The target was the sporulation protein YabP from Oscillospiraceae, or possibly one domain of it: MSEALMHDIVIENRKRLSATGIQNVDSYEDDCIVAQSECGEIVIKGHELKISRLSVETGDMTVDGNIDSVSYNAPKVSGSFFSRVFK

The starting binder was a 120-residue nanobody (VHH): QVQLVESGGGLVQAGGSLRLSCAASGFTSRLLLMAWYRQAPGKQRELVAAILIADNTKYADFVKGRFTISRGNAKNTVYLQMNSLSVEDTAVYYCATPEGIFRPDPYYYWGQGTQVTVSS

Computed backbone of the complex, before any changes:
């Protein structure tokens, strides 16, 4: 039984993607970003993609660029990343 | 197989400036986190600066606005601009990036280091 999931995604003009509940970023390339969220794996495809904001405390992520598609796959386990790296 | 290579170290007078560079190779993806650490003789290795994605930066308290970490135009390249250097900044400077950055205690890849020596 799952708790309420706090993941939203908003795509503005196919130029900006804003997401919440991001738990991990597995891959980051100009044409493809793969991230883990509370609702599963997100694959963002496009051109000139750039992560302009990523907050490990809130799980917020903003991607700028030309967004062609967004798809979901089965979720993977993840945890807070930023605070662990900065010991 | 991944590799980090630092450059730009050297001897500089107190009050002077140096720019360190780090190039990471062997990665198939842009690195989310890259950081500079330093280790002076007889001291523990300590964080100097880190950059997450393009411009989310963190600095150690001793930096006091004197250093700036930034990403270069080339993939997986970072710089450390060091201004107003003092003798206390003398150390070997290391570039680092974590493997499995979402693990609770990630392994870090380290460069070989570049020596910075500040003379008074």
């Amino acid at each position: 039984m799952s708790e309420a999931l706090m993941h939203d995604i908003v795509i503005e003009n196919r130029k900006r993607l804003s997401a919440t509940g991001i738990q991990n970023v597995d891959s980051y390339e100009d044409d493809c970003i793969v991230a883990q969220s509370e609702c599963g794996e997100i694959v963002i495809k496009g051109h000139e993609l750039k992560i302009s904001r990523l907050s490990v405390e809130t799980g917020d992520m903003t991607v700028d660029g030309n967004i062609d598609s967004v798809s979901y796959n089965a979720p993977k386990v993840s945890g807070s990343f930023f605070s662990r790296v900065f010991k | 197989q991944v590799q980090l290579v630092e450059s730009g170290g050297g001897l500089v007078q107190a009050g002077g400036s140096l720019r360190l560079s780090c190039a990471a190779s062997g990665f198939t993806s842009r690195l989310l986190l890259m950081a500079w650490y330093r280790q002076a003789p007889g001291k523990q290795r300590e964080l100097v600066a880190a950059i997450l994605i393009a411009d989310n930066t963190k600095y150690a308290d001793f930096v006091k606005g004197r250093f700036t970490i930034s990403r270069g135009n080339a993939k997986n390249t970072v710089y450390l601009q060091m201004n107003s250097l003092s003798v206390e900044d003398t150390a070997v400077y290391y570039c680092a990036t974590p493997e499995g950055i979402f693990r609770p205690d990630p392994y870090y890849y380290w460069g070989q280091g570049t020596q910075v020596t500040v003379s008074s």

Numbering is sequential along each chain and follows no antibody scheme. All structures and binding effects here are computed estimates that only experiments could confirm.

The site lay mainly on two target strands, Q23 to E29 and K50 to L54, and their adjoining loops. In the binder's CDR1, S29, R30 and L32 gathered around target Y28. I53 of CDR2 rested on target I51 to L54, F102 of CDR3 lay against target Q23 to V25, and framework K75 formed a salt bridge with target E29. Each mutant was compared with the parent sequence, meaning the best design up to that point.

## Mutant 1: R30F and I101Q

When R30F and I101Q were introduced, the predicted complex was far weaker. Binder R30 had formed a salt bridge with target D30 and hydrogen bonds to the backbone of target Y28, E29 and L49, while I101 in CDR3 had no steady contact. The mutant could not be placed reliably. Losing arginine's charge and side-chain hydrogen bonds was the likelier cause, although the substitutions were not separated.

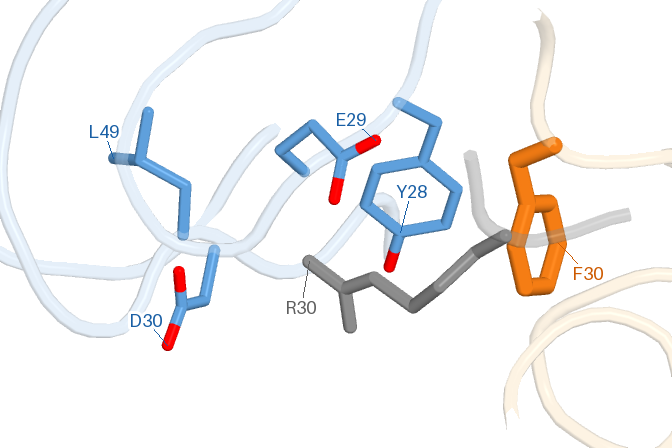
R30F, with the old side chain in gray, the new one in orange, and target Y28, E29, D30 and L49 in blue. These views use one predicted model apiece and draw its polar contacts as dashes; a bond that most other predictions lack is treated as absent in the text.

## Mutant 2: I53L

I53L was predicted to leave the binder about as potent as the parent sequence. Isoleucine had touched target I51, S52, R53 and L54, whereas leucine reached only I51 and R53. This stretch seemed to tolerate a differently branched hydrophobic side chain, but the substitution was not kept.

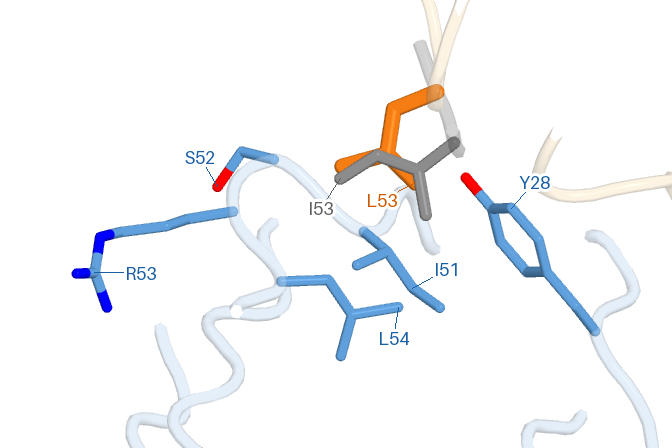
I53L beside target Y28 and I51 to L54.

## Mutant 3: F102L and D105E

Versus the parent sequence, F102L with D105E was predicted to bind worse. The binder's F102 ring had covered target Q23, N24 and V25, and D105, also in CDR3, had no lasting contact. No dependable pose emerged. Leucine may cover a strand less well than a flat ring does, though D105E could have contributed.

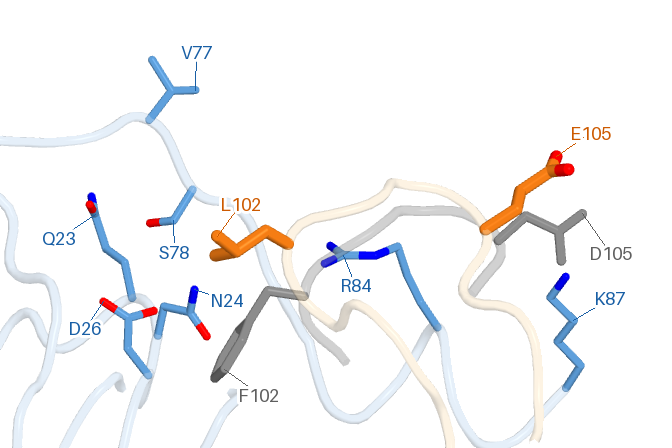
F102L and D105E laid onto the parent's pose, with target residues including Q23, N24, D26 and R84.

## Mutant 4: L32V

I'd call L32V a predicted loser for binding the target. Binder L32 had nestled against target V25 and Y28, and with valine the binder's position became uncertain. Valine is also hydrophobic but is shorter, so it probably fell short of this patch.

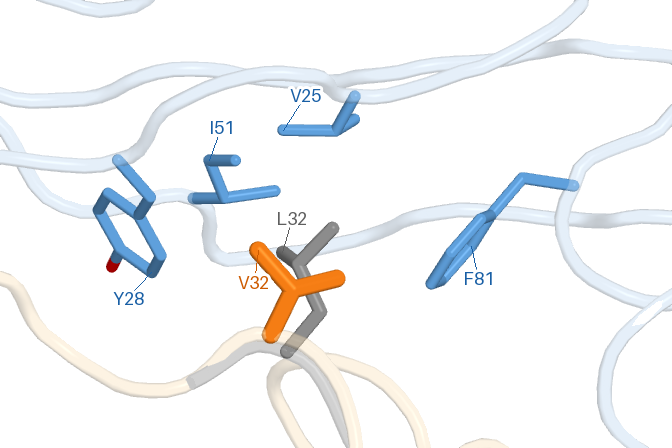
L32V with target V25, Y28, I51 and F81.

## Mutant 5: R30L and A50I

With R30L and A50I in place, the modelled complex was much weaker, and no clear arrangement was found. Leucine could not reproduce the salt bridge from binder R30 to target D30, which plausibly explained the loss. A50 in CDR2 had not engaged the target, but extra bulk there might have disturbed the nanobody itself.

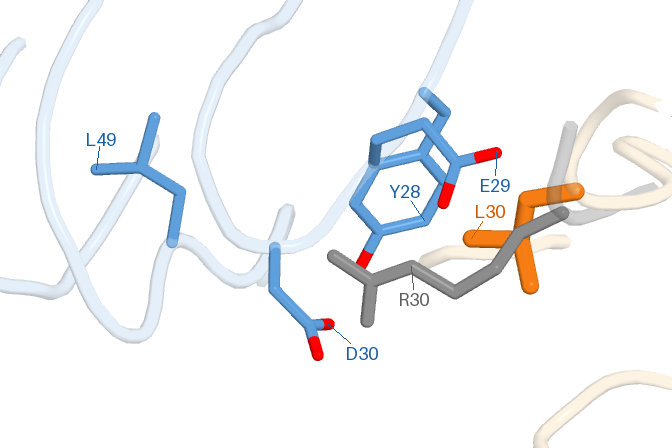
R30L laid onto the parent's pose, near target Y28, E29, D30 and L49.

## Mutant 6: S29R and K58L

S29R and K58L were predicted to render the binder far less potent than the parent sequence. Binder S29 had hydrogen-bonded to the backbone of target Y28, while K58 in CDR2 had no regular partner. The mutant's pose was unresolved. Arginine may have been too large to sit so near the strand, but this pair alone could not establish that.

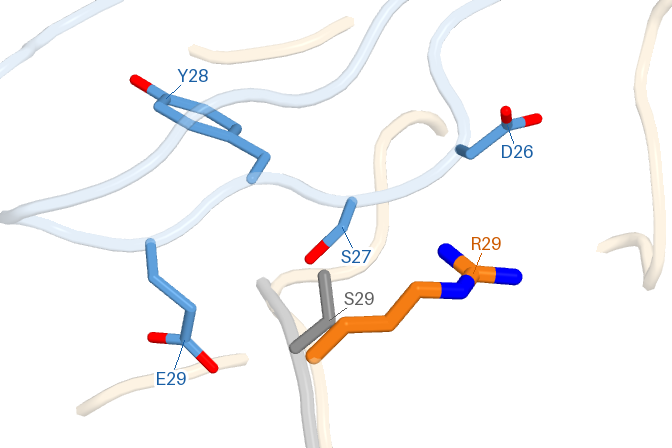
S29R laid onto the parent's pose, along target D26 to E29.

## Mutant 7: I53E and F102T

Against the parent sequence, I53E with F102T bound worse in the prediction, with no convincing placement. Glutamate put a charge where isoleucine had met target I51 and L54, and threonine removed the ring from target Q23 to V25. Either loss of nonpolar surface could have been responsible. The starting design remained the parent sequence.

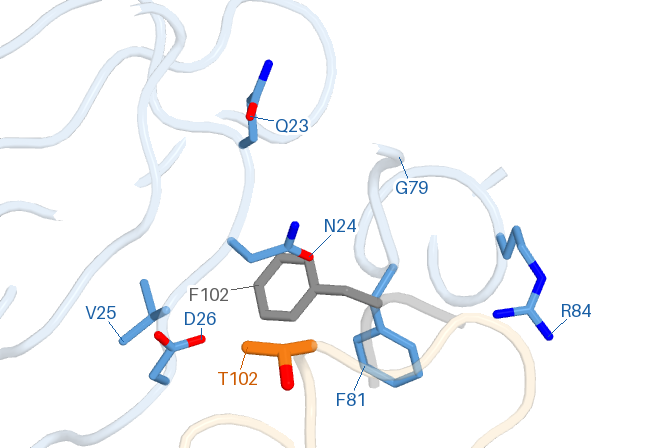
F102T with target residues including Q23, N24, V25 and D26.

## Mutant 8: G100S

I'd call G100S a big winner for predicted binding. The CDR3 glycine had made no steady contact, and serine only grazed target N24, too little to explain the gain directly. In the new model, however, binder F102 also reached target I22, L54 and V56. Serine is less flexible than glycine and may have steadied the loop in a shape that seated the ring better. This mutant became the parent sequence.

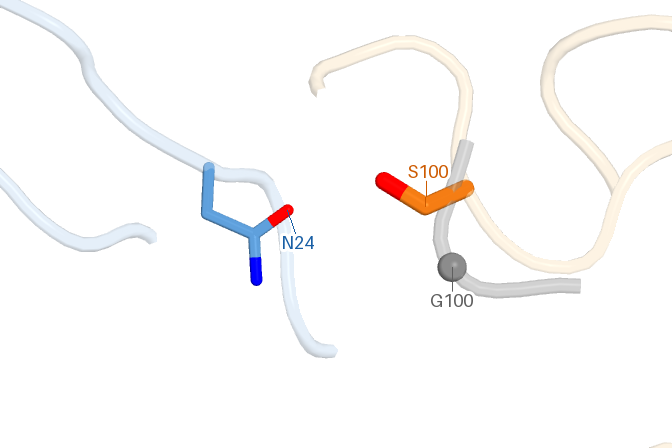
G100S near target N24, with the old binder laid onto the new pose.

## Mutant 9: S29Y and I53V

When S29Y and I53V were introduced, the computed complex was far weaker and had no well-defined geometry. Binder S29 had fitted against target S27 and Y28, where a tyrosine ring might be crowded. Valine trimmed the side chain facing target I51 to L54, a milder change whose share of the effect was unknown.

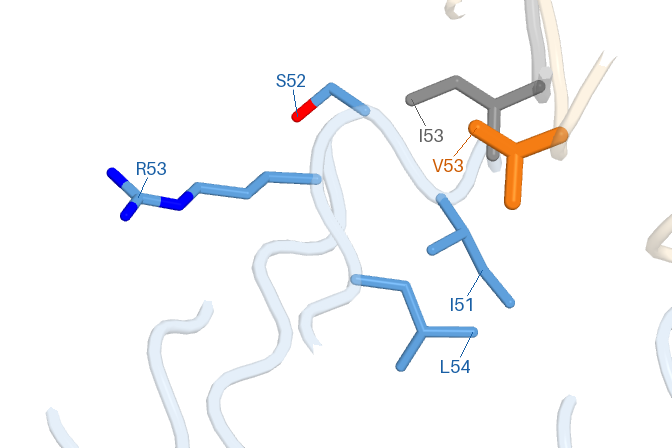
I53V against target I51, S52, R53 and L54.

## Mutant 10: S29N and F102L

S29N and F102L were expected to make the binder much less potent than the parent sequence. The nanobody took a different pose, in which its N29 merely brushed target E29. Its L102 left the patch around target V25 and L54, instead contacting target D26 and making a backbone hydrogen bond to target R84. Both original anchor points were lost, and neither substitution could be blamed alone.

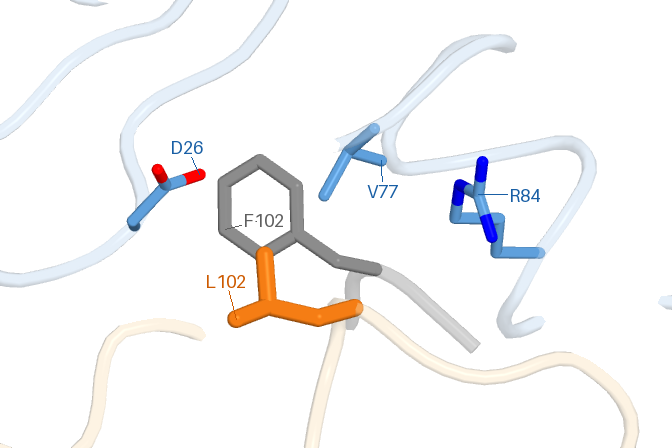
F102L with target D26, V77 and R84, the old binder laid onto the new pose.

## Mutant 11: I53G and Y108I

Versus the parent sequence, I53G with Y108I was computed to bind far worse, and its placement was unreliable. Glycine left no side chain to cover target I51 to L54 and may also have loosened CDR2. Binder Y108 had no consistent target contact, though it could have supported CDR3.

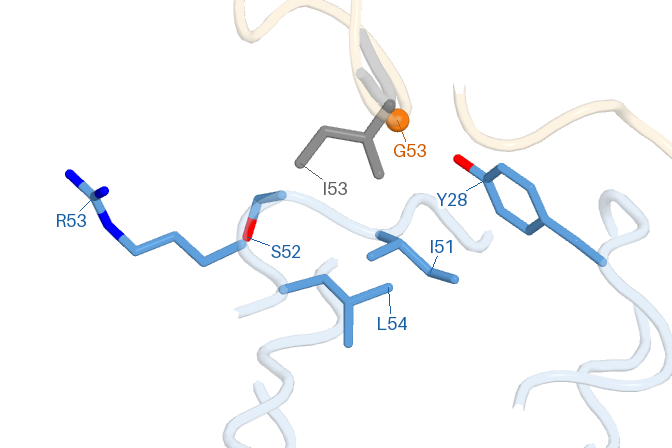
I53G with target Y28 and I51 to L54.

## Mutant 12: T28R and I53L

I'd call T28R with I53L a predicted winner. Binder position 28 in CDR1 only skimmed target E29 before and after, and leucine again kept just target I51 and R53. Elsewhere, binder S29 gained a hydrogen bond to target S27, while binder K75 lost its salt bridge to target E29. Since I53L alone had been neutral in an earlier background, arginine near acidic target residues may have helped, though no new salt bridge appeared. Both substitutions were carried forward.

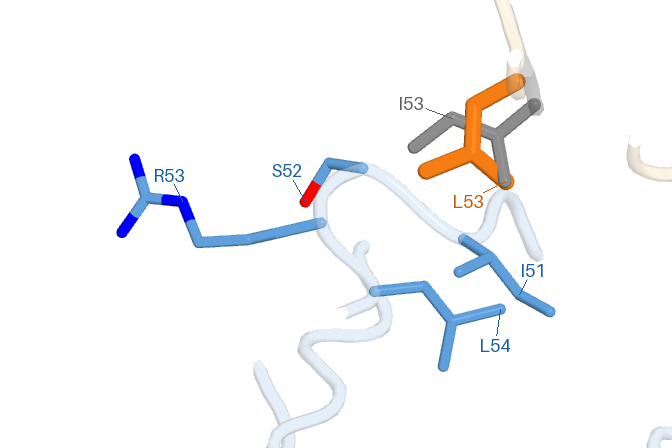
I53L facing target I51, S52, R53 and L54.

## Mutant 13: R30K and S100D

Once R30K and S100D were introduced, the predicted complex was far weaker, without a trustworthy pose. Lysine kept the charge but lacked the branched guanidinium that probably let binder R30 engage both target D30 and the backbone of target L49. Aspartate added a negative charge near target N24 and might have reshaped CDR3. The two effects could not be separated.

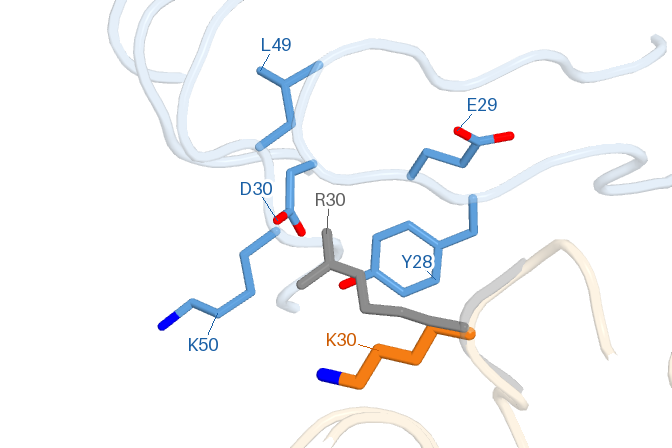
R30K laid onto the parent's pose, with target Y28, E29, D30, L49 and K50.

## Mutant 14: L53D

L53D was predicted to render the binder far less potent than the parent sequence. Leucine had leaned on target I51 and R53, and the aspartate mutant found no settled position. Despite the positive charge of target R53, this surface appeared to favor nonpolar contact, perhaps because stripping water from a short carboxylate is costly.

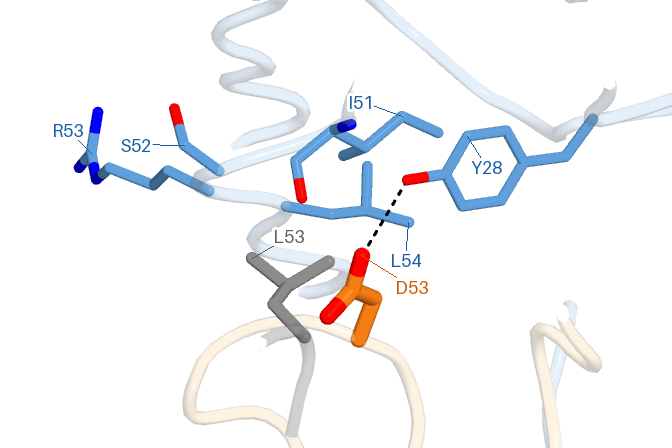
L53D beside target Y28 and I51 to L54.

## Mutant 15: R30V and F102I

Compared with the parent sequence, R30V with F102I bound far worse in the model, and its orientation was uncertain. Valine could not pair with target D30. Isoleucine replaced a ring that had spanned target I22 to V25, L54 and V56. Both changes plausibly hurt, in unknown proportions.

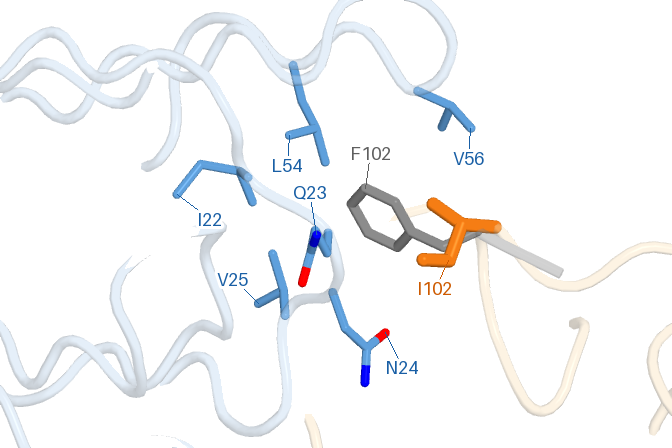
F102I laid onto the parent's pose, with target I22 to V25, L54 and V56.

## Mutant 16: L53V and I101V

I'd call L53V with I101V a winner for predicted binding. Binder V53 kept target I51 and exchanged target R53 for L54. Binder I101 had by now come to rest on target L54 and V56, and valine retained only V56. The smaller side chains may have let the loops fit more comfortably, but the contacts did not clearly explain the gain. Both substitutions entered the parent sequence.

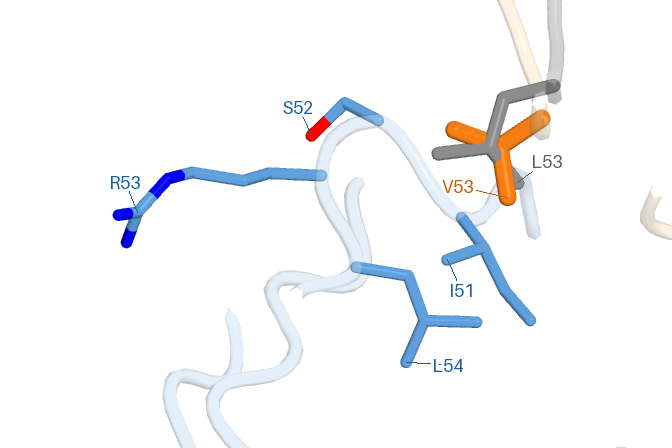
L53V against target I51, S52, R53 and L54.

## Mutant 17: S29R

When S29R was introduced alone, the modelled complex was far weaker. Serine had sat closely against target S27 and Y28 and hydrogen-bonded to both. Arginine made only glancing contact with target D26 to E29, supporting the idea that this spot has room for only a small side chain. It was not kept.

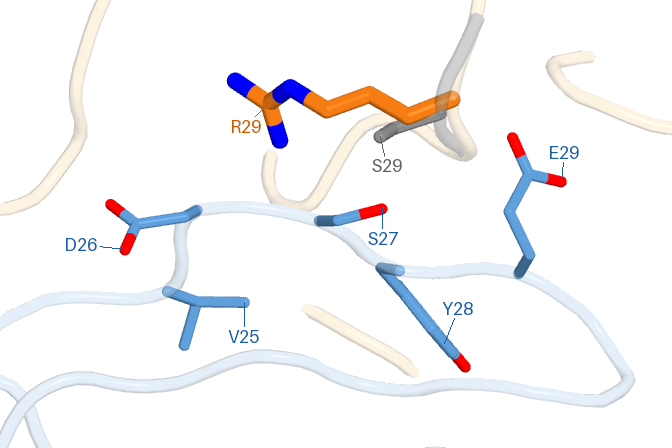
S29R along target V25 to E29.

## The resulting design

The best design was mutant 16, carrying T28R, I53V, G100S and I101V relative to the start: QVQLVESGGGLVQAGGSLRLSCAASGFRSRLLLMAWYRQAPGKQRELVAAILVADNTKYADFVKGRFTISRGNAKNTVYLQMNSLSVEDTAVYYCATPESVFRPDPYYYWGQGTQVTVSS

It was predicted to bind far better than the starting nanobody, with moderate confidence in the modelled interface.

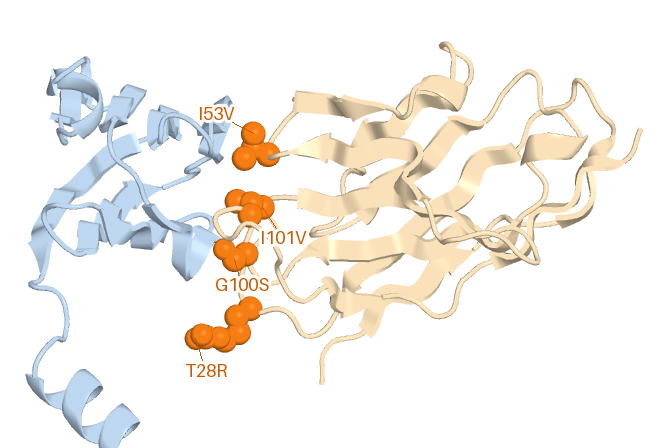
The whole final complex, with the target in pale blue, the binder in pale orange and side chains that differ from the start as orange spheres.

Against this target, the predictions favor a CDR1 fitted closely around target Y28. That means a small hydrogen-bonding serine at binder position 29, arginine at 30 to engage target D30 and the target L49 backbone, and leucine at 32 to reach target V25, Y28 and L54. Binder position 53 suits an aliphatic side chain against target I51, and 102 suits phenylalanine across target I22 to V25, L54 and V56. Serine is favored over glycine at binder position 100 despite little direct contact, whereas binder R28, V53 and V101 improved predictions only within pairs.

The clearest things to avoid in the binder are arginine at 29, the shorter valine at 32 and aspartate at 53, each tested alone. The predictions also disfavored every mutant that replaced binder R30 or F102, even conservatively, although each of those carried a second substitution.